# Design review: a helical minibinder against bacterioferritin

The target is bacterioferritin from Planctomycetia, a member of an iron-storage protein family; the sequence used may be one domain of it. The binder is a 93-residue minibinder. Both the complexes and the verdicts on binding described here are computed, the verdicts coming from a model that scores predicted interfaces; nothing was measured.

Target sequence: MASQELLNLLNEILKHEWTGVAQYSQNSFIAEGVWREVFAEKFIGDAKESFGHAQLVGDKIVALGGVPVATRNEIKQSRDLQEVLQFSLEFESKAVEMYQQALELAEGNRPLVIFLEDILADEQEGVDEYTKLLRNSEGSAAGTKPSEKTA

Starting binder sequence: GLMMDLLEAFRQIKAILENVDDVPEKAAKVRAVLGKFRKKIIAAAKKNPSYNEVLKKNDAEGGLLINTIEKGEDAKIDLQKWAFQIGLKIEAQ

Predicted complex (target, then binder):
């Protein structure tokens, strides 16, 4: 039997996922010029991933006897791609934090733990992707010049 | 300018990554695209030396990209990171 605390947290997670659908969709719309071609497909993919996670969490809330929310939080808009990428890192990091909290409340319910861990892994991949995108490689001693063997 | 050259390089590398499975062939083709783009950066730097900062950045980020490809670590290839970091440096000039 799912606690009300767990159901409330799952609904906060669902709200966050609905927010991701809107946030990443807007990112894909307002990206301009070269950045649109480089990033629009990634942002659309992230919006679709949030939608998929929302479907999974919403169905799970119903199975646990709750009522899934159809609301979202406010999104953060910026025309500065670097700000958008930083906001996306923060957004994905919050998702990781929320799924970790849900795992604590799901302790002892093995099927629910497996369910949450699968989504948590996807969220961590998102954090890793945005972290790497924002990382300054000039501060790394490991860089190798790609042109040494070509043109 | 250099932003359009970057976009063309991005398109070509993306197509190579999508259509070439053989790791040595994939790496050789990507190196050729990176080399061609590098020459365009050098040409721009001759006219405006501030573009040497773009050259430094491209050598670092391009090195990470090509090393990952040469190791056959397809899941770790991050073309968007290369394009973003180079484009950011171009725009700063």
């Amino acid at each position: 039997m799912a606690s009300q605390e767990l159901l409330n947290l799952l609904n906060e997670i669902l709200k966050h996922e609905w927010t991701g659908v809107a946030q990443y969709s807007q990112n894909s719309f307002i990206a301009e010029g070269v950045w649109r071609e480089v990033f629009a497909e990634k942002f659309i993919g992230d919006a679709k991933e949030s939608f998929g996670h929302a479907q999974l969490v919403g169905d799970k809330i119903v199975a646990l006897g709750g009522v899934p929310v159809a609301t979202r939080n406010e999104i953060k808009q910026s025309r500065d791609l670097q700000e958008v990428l930083q906001f996306s890192l923060e957004f994905e990091s919050k998702a990781v934090e929320m799924y970790q909290q849900a795992l604590e409340l799901a302790e002892g319910n093995r099927p629910l733990v497996i369910f949450l861990e699968d989504i948590l892994a996807d969220e961590q991949e998102g954090v890793d992707e945005y972290t790497k995108l924002l990382r300054n490689s000039e501060g790394s001693a490991a860089g190798t010049k790609p042109s040494e063997k070509t043109a | 300018g250099l932003m359009m050259d970057l976009l063309e390089a991005f398109r070509q590398i993306k197509a190579i990554l999508e259509n070439v499975d053989d790791v040595p062939e994939k790496a050789a083709k990507v190196r050729a695209v990176l080399g061609k783009f590098r020459k365009k950066i050098i040409a721009a730097a001759k006219k405006n030396p501030s573009y040497n900062e773009v050259l430094k950045k491209n050598d670092a980020e391009g090195g990470l990209l090509i090393n990952t490809i040469e190791k056959g670590e397809d899941a770790k290839i991050d073309l968007q990171k290369w394009a973003f970091q180079i484009g950011l440096k171009i725009e700063a000039q």

In the starting model, the binder laid helices 1, 3 and 4 against the target. On helix 1, Met3, Leu7 and Phe10 packed on a patch including target Val34, Trp35 and Val38, while Arg11 and Lys14 formed salt bridges with target Glu37 and Glu41. On helix 4, Phe84 sat among target Trp35, Phe39, Leu81, Gln82 and Leu85, with Gln80 and Ala83 beside it on Val38. Helix 3 and Lys81 reached the polar target loop at Asn136, Ser137 and Glu138.

Each trial below is compared with the parent, the best design up to that point. Replacements are carried forward only when the new design becomes the parent.

## Trial 1: Arg11Phe

Arg11Phe, on helix 1: effect predicted to be strongly unfavorable for binding. In the parent, Arg11 packed on target Glu37 and formed a salt bridge with it. The model did not settle on a reliable placement for the variant, so Phe11's own contacts cannot be read. Phenylalanine has no charge to offer Glu37, which probably contributed. The parent was unchanged.

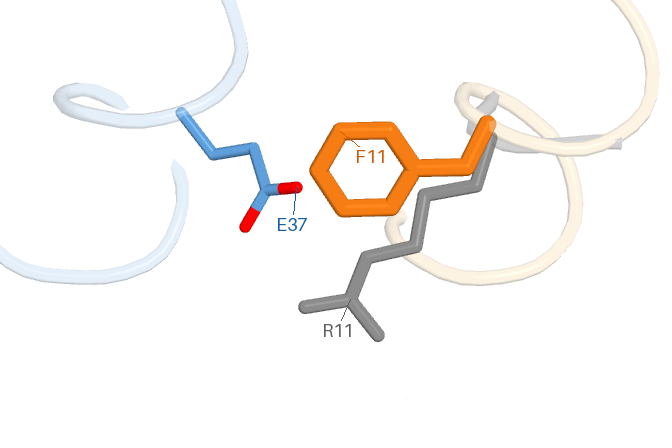
Arg11Phe laid onto the earlier design's pose, with the old side chain gray, the new one orange and target Glu37 blue. Throughout, dashed lines are the polar contacts of just the one model drawn; the text counts only contacts that most of the models share.

## Trial 2: Ala83Lys

With Ala83Lys, on helix 4, binding was predicted to weaken greatly. Ala83 had packed on target Val38, in the middle of the apolar patch. No dependable pose emerged for the variant. A long, charged lysine is a poor match for a spot filled by a small apolar side chain, and that mismatch is the likely reason. Ala83 stayed.

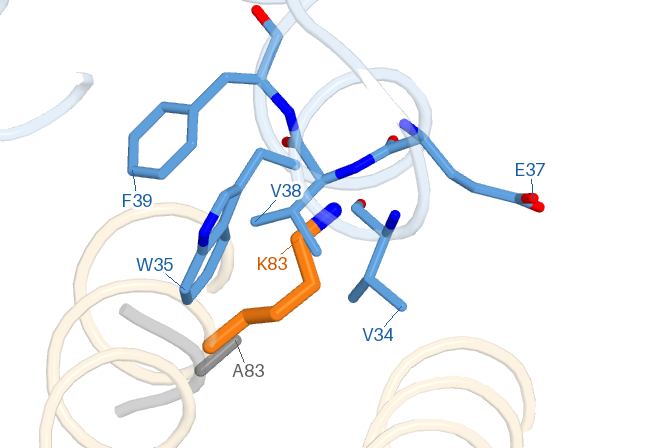
Ala83Lys laid onto the earlier design's pose, with target Val34, Trp35, Glu37, Val38 and Phe39.

## Trial 3: Arg11Phe + Lys57Glu + Asp78Gln + Glu91Arg

Following Arg11Phe + Lys57Glu + Asp78Gln + Glu91Arg, the binder was predicted to bind the target more weakly. In the parent, Arg11 held its salt bridge with target Glu37, and Lys57 on helix 3 hydrogen-bonded to target Asn136 and packed on Glu138. Asp78 had no steady contact, and Glu91, near the end of helix 4, only grazed Trp35. The variant's interface was not modelled with confidence. Losing positive charge near Glu37 and Glu138 may have hurt, but the four replacements cannot be separated here. None was kept.

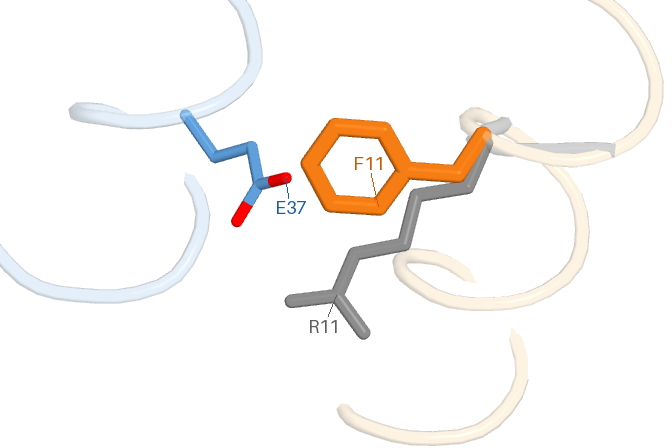
Arg11Phe, from the four-replacement variant, laid onto the earlier design's pose, with target Glu37.

## Trial 4: Lys89Pro

Lys89Pro, on helix 4: effect predicted to be strongly unfavorable for binding. Lys89 made little more than passing contact with target Glu138, so the lost contact alone does not account for the size of the drop. Proline fits poorly within a helix, and a disturbed helix 4 is a plausible cause, though the variant's pose was too uncertain to show it. Lys89 was retained.

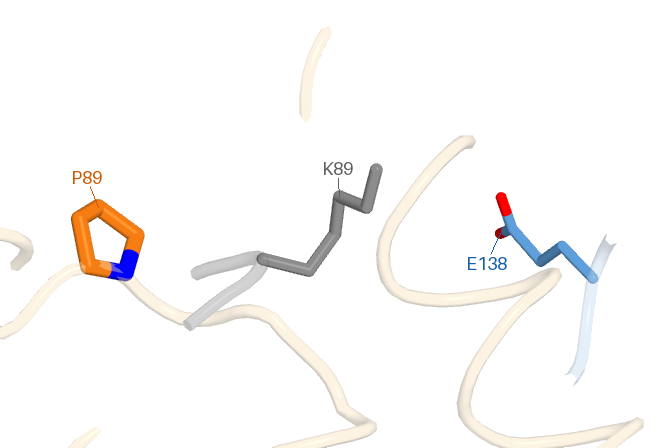
Lys89Pro laid onto the earlier design's pose, with target Glu138.

## Trial 5: Gly62Tyr + Asp78Glu + Phe84His + Gly87Trp

With Gly62Tyr + Asp78Glu + Phe84His + Gly87Trp, binding was predicted to hold steady. On helix 4, His84 kept target Phe39 and Leu81 but gave up Trp35, Gln82 and Leu85. Trp87, replacing a glycine that hardly met Trp35, packed on Val34, Trp35 and Leu81. Glu78 gained a salt bridge with Lys132, while Tyr62 on helix 3 made no steady contact. The binder also shifted: Ile77 came onto Lys42, Glu129 and Lys132, while Met3 lost Trp35 and Gln85 lost its hydrogen bond to the backbone of Leu133. Gains and losses may have offset each other. The parent stood.

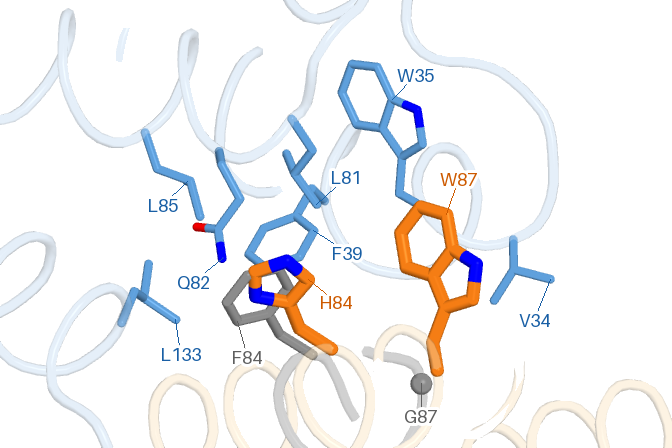
Phe84His and Gly87Trp, with target Val34, Trp35, Phe39, Leu81, Gln82, Leu85 and Leu133.

## Trial 6: Glu18Asp

Following Glu18Asp, on helix 1, the binder was predicted to bind the target much more strongly. Neither the old nor the new side chain had a steady target contact, and the charge was the same. The visible change was elsewhere: Ile77 on helix 4 now packed on target Lys42, Glu129 and Lys132. How a shorter acid at position 18 would bring this about is not clear from the contacts. Asp18 was carried forward in the new parent.

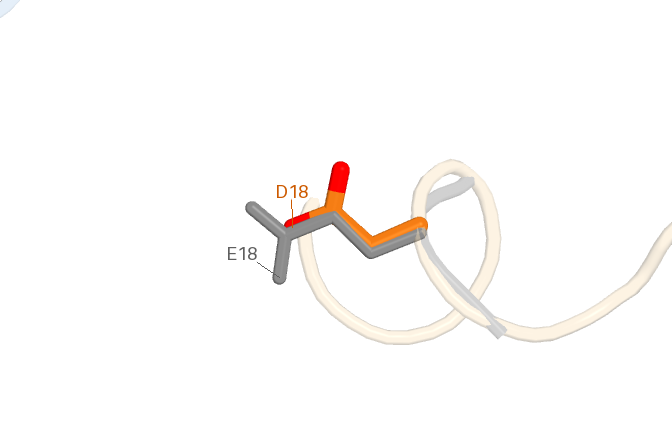
Glu18Asp, with the old binder laid onto the new pose; no target residue is close enough to be drawn.

## Trial 7: Gln80Leu

Gln80Leu, on helix 4: effect predicted to be favorable for binding. Gln80 had packed on target Val38 and Phe39 and hydrogen-bonded to the backbone of Val38. Leu80 gave up that hydrogen bond, kept both packing partners and added Lys42. Phe10 lost its packing on Glu37. An apolar side chain probably suits the Val38 and Phe39 surface better than an amide. Leu80 joined Asp18 in the parent.

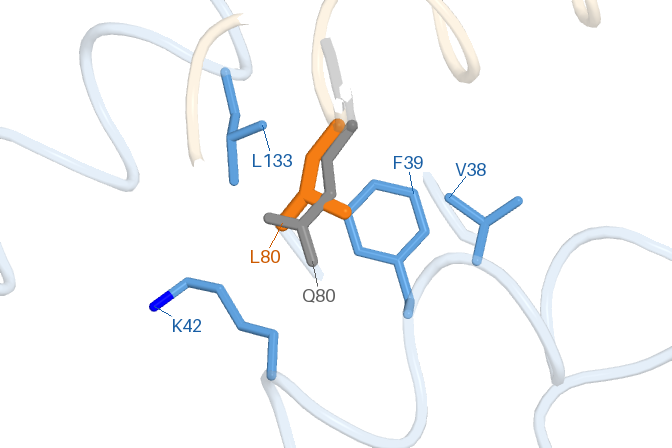
Gln80Leu, with target Val38, Phe39, Lys42 and Leu133.

## Trial 8: Asn48Asp

With Asn48Asp, in a loop, binding was predicted to hold steady. Position 48 had no steady target contact before or after, although the modelled pose moved somewhat. A new negative charge this far from the interface would be expected to matter little. Asn48 remained.

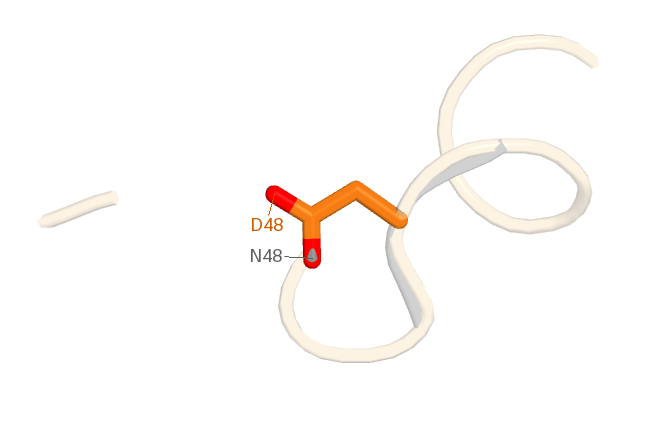
Asn48Asp, with the old binder laid onto the new pose; no target residue is close enough to be drawn.

## Trial 9: Met3Leu + Asp18Lys + Lys57Gln + Leu80Lys

Following Met3Leu + Asp18Lys + Lys57Gln + Leu80Lys, the binder was predicted to bind the target far more weakly. Lys80 formed a salt bridge with target Glu129 and still packed on Phe39 and Lys42, but lost Val38. Leu3 merely brushed Val34 and Trp35, where Met3 had packed on Val34. Gln57 lost the hydrogen bond to Asn136, and Lys18 touched nothing. As the pose shifted, Glu61 lost its hydrogen bond to Ser137, and Ile77 left Lys42 and Glu129. Placing a charge on the apolar patch, close to Lys42, may be part of the cause, but the replacements were not tested apart. The parent was unchanged.

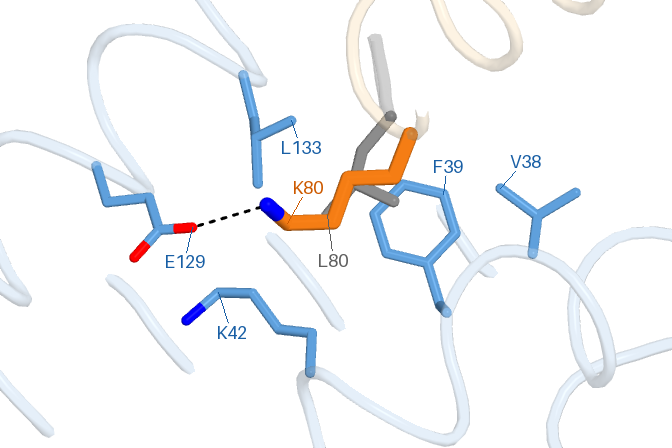
Leu80Lys, with target Val38, Phe39, Lys42, Glu129 and Leu133.

## Trial 10: Leu7Lys + Lys57Glu + Glu61Arg + Ala83Ser

Leu7Lys + Lys57Glu + Glu61Arg + Ala83Ser: effect predicted to be strongly unfavorable for binding. Lys7 on helix 1 gained a salt bridge with target Glu37 but lost its packing on Val34. On helix 3, Glu57 gave up the hydrogen bond to Asn136 and sat near Glu138, a like charge, whereas Arg61 exchanged a hydrogen bond to Ser137 for a salt bridge with Glu138. Ser83 still packed on Val38. The pose shifted; Phe10 gained Glu37, and Lys81 exchanged its hydrogen bond to Ser137 for ones to the backbone of Lys132 and Leu133. Lost apolar packing at position 7 is one possible reason among several. None of the four was kept.

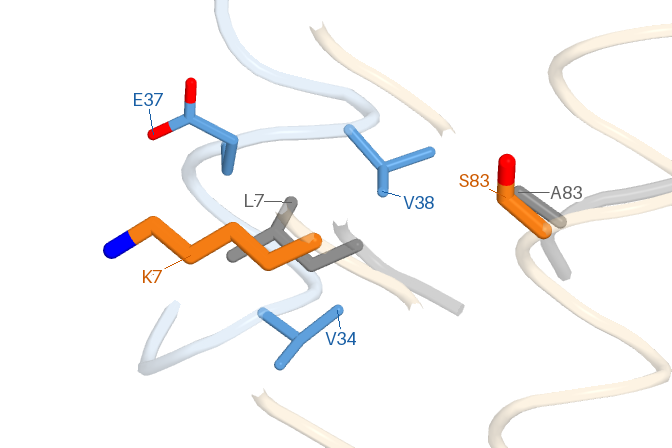
Leu7Lys and Ala83Ser, with target Val34, Glu37 and Val38.

## Trial 11: Lys57Gln

With Lys57Gln, on helix 3, binding was predicted to hold steady. Gln57 preserved the hydrogen bond to target Asn136 and also packed on Glu138. Nearby, Glu61 gained a hydrogen bond to the backbone of Ser137. A polar, uncharged amide seems able to stand in for lysine here. Lys57 nevertheless stayed in the parent.

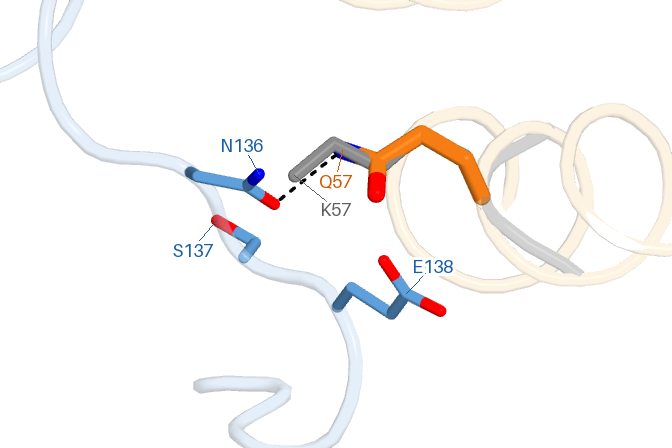
Lys57Gln, with the old binder laid onto the new pose and target Asn136, Ser137 and Glu138.

## Trial 12: Lys57Glu + Glu61Gly + Leu80Met + Lys81Leu

Following Lys57Glu + Glu61Gly + Leu80Met + Lys81Leu, the binder was predicted to bind the target more weakly. Met80 kept target Val38, Phe39 and Lys42 and added Leu133. Leu81, however, retained only Leu133, losing Lys132, Arg135 and the hydrogen bond to Ser137. Gly61 hardly met Ser137, and Glu57 exchanged Asn136 for Ser137 while lying near the like-charged Glu138. Phe10 gained Glu37. The loss of polar side chains facing the loop probably outweighed the added packing, though no single replacement can be blamed. The parent stood.

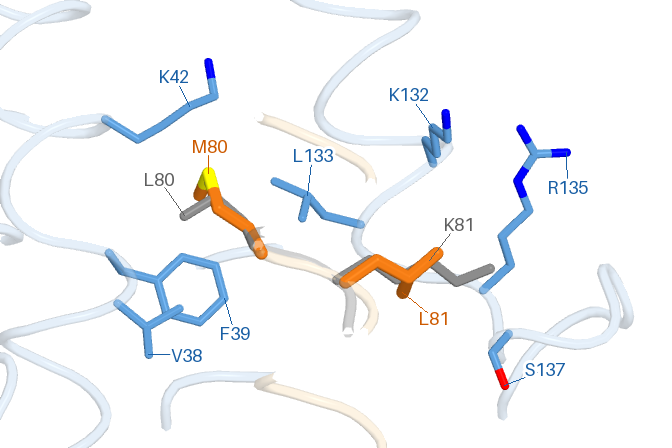
Leu80Met and Lys81Leu, with target Val38, Phe39, Lys42, Lys132, Leu133, Arg135 and Ser137.

## Trial 13: Glu61Asp

Glu61Asp, on helix 3: effect predicted to be neutral for binding. Asp61 kept the hydrogen bond to target Ser137. The pose moved, and Leu64 came to pack on Ala141. Both side chains are acids, which fits the unchanged result. Glu61 was retained.

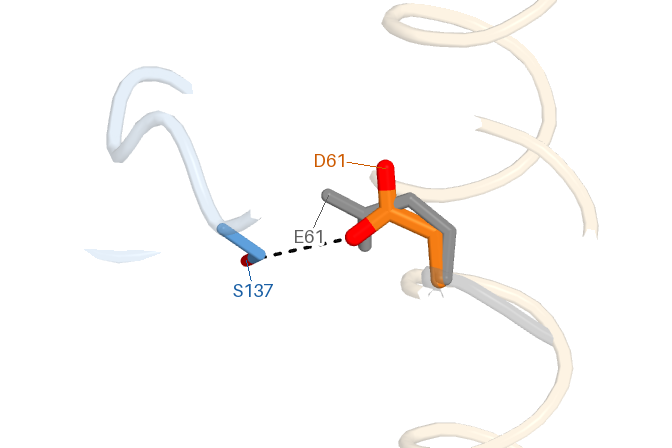
Glu61Asp, with the old binder laid onto the new pose and target Ser137.

## Trial 14: Glu91Gln

With Glu91Gln, on helix 4, binding was predicted to hold steady. Both side chains did no more than skim target Trp35. With so little contact, removing the charge would be expected to change little. Glu91 stayed in the parent.

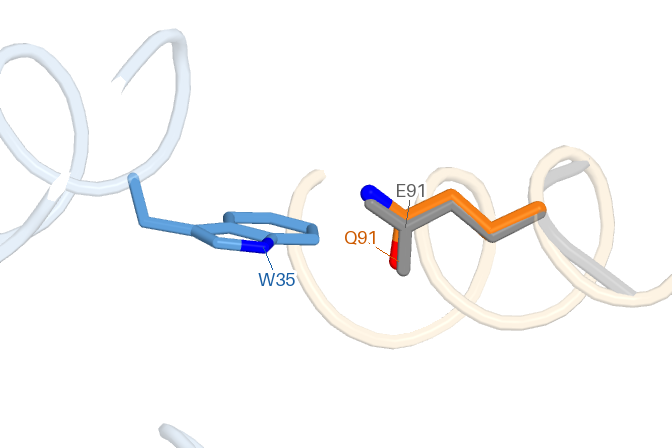
Glu91Gln, with the old binder laid onto the new pose and target Trp35.

## Trial 15: Leu34Val + Lys57Gln + Ile86Thr + Glu91Gln

Following Leu34Val + Lys57Gln + Ile86Thr + Glu91Gln, the binder was predicted to bind the target more strongly. Val34 on helix 2 and Thr86 on helix 4 made no steady target contact, as before. Gln57 kept its hydrogen bond to Asn136, and Gln91 still only skimmed Trp35. Around them, Lys56 and Ala60 came to pack on Glu138, and Glu61 now hydrogen-bonded to the backbone of Ser137 rather than its side chain. Lys57Gln and Glu91Gln had each been neutral alone, so the gain may come from the other two or from the combination; the contacts do not decide it. All four replacements were carried forward, alongside Asp18 and Leu80.

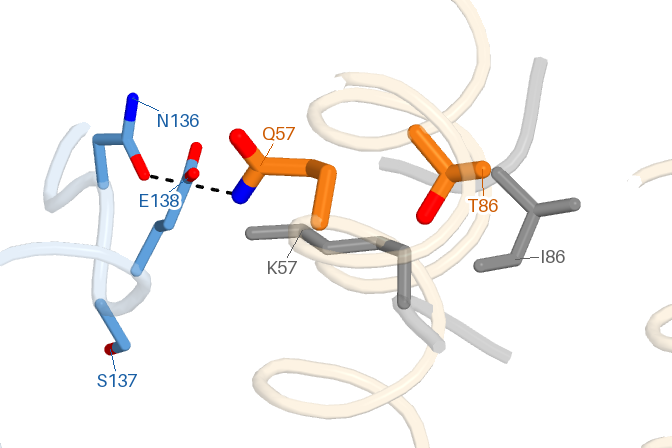
Lys57Gln and Ile86Thr, with target Asn136, Ser137 and Glu138.

## Trial 16: Asp78Glu

Asp78Glu, on helix 4: effect predicted to be neutral for binding. Asp78 formed a salt bridge with target Lys132 in this parent, whereas Glu78 barely reached it. Meanwhile, Ala60 gained packing on Ser137 and Glu61 a hydrogen bond to it. These gains may have made up for the weaker charge pairing. Asp78 remained.

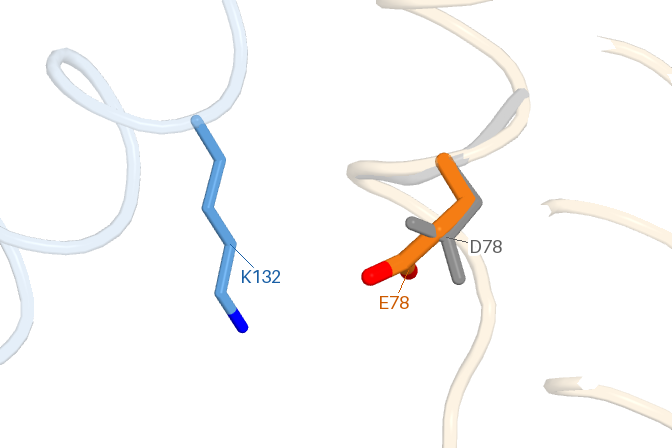
Asp78Glu, with target Lys132.

## Trial 17: Glu53Tyr

With Glu53Tyr, on helix 3, binding was predicted to hold steady. Glu53 lay near target Glu138, a like-charge pairing that tyrosine removed, but Tyr53 found no steady contact of its own. Lys89 also lost its salt bridge with Glu138. Relief of one unfavorable pairing and loss of a favorable one may have balanced out. Glu53 stayed.

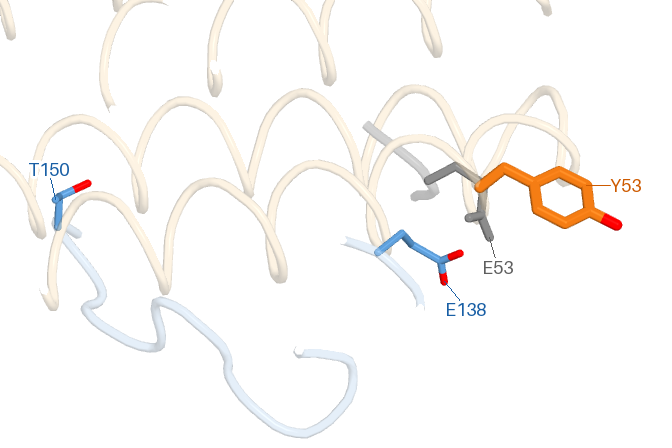
Glu53Tyr, with target Glu138 and Thr150.

## The final design

The best design overall was the Trial 15 variant, carrying Glu18Asp, Leu34Val, Lys57Gln, Gln80Leu, Ile86Thr and Glu91Gln. It was predicted to bind far more strongly than the start, and its interface was modelled with confidence.

Final binder sequence: GLMMDLLEAFRQIKAILDNVDDVPEKAAKVRAVVGKFRKKIIAAAKKNPSYNEVLKQNDAEGGLLINTIEKGEDAKIDLLKWAFQTGLKIQAQ

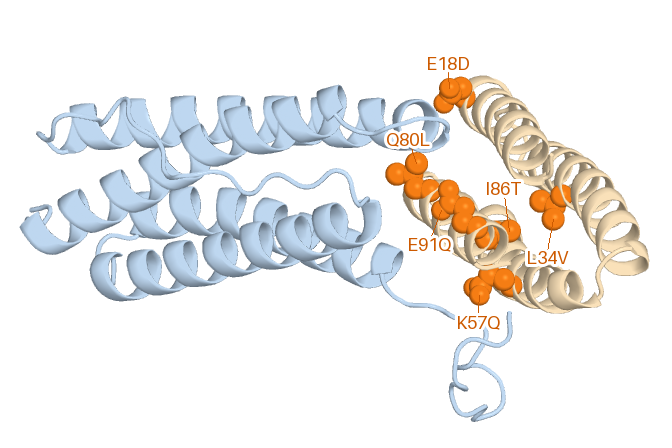
The whole final complex, target pale blue and binder pale orange, with the side chains that differ from the start as orange spheres.

## What this target wants from a binder

The predictions favor an apolar core on target Val34, Trp35, Val38 and Phe39, supplied by Met3, Leu7, Phe10, Leu80, Ala83 and Phe84. Position 80 favors leucine over glutamine; lysine there appeared only in a weaker combination, as did methionine, whose packing looked sound. Position 83 favors a small side chain and disfavors lysine; serine remains unresolved.

Around that core, charge should complement the target. Arg11 is favored opposite Glu37, and phenylalanine is not. Lys14 pairs with Glu41 but was never varied. At position 78 either acid appears acceptable near Lys132.

Toward the Asn136 to Glu138 loop, the predictions favor polar side chains: glutamine or lysine at 57, an acid at 61, and probably lysine at 81. Glutamate at 57 is best avoided beside Glu138, although it was tested only in combinations. Proline at 89 is strongly disfavored.

Some influence lies outside the contacts. Aspartate at 18 is strongly favored for reasons the model does not reveal, and the separate effects of Val34 and Thr86 on the binder remain open.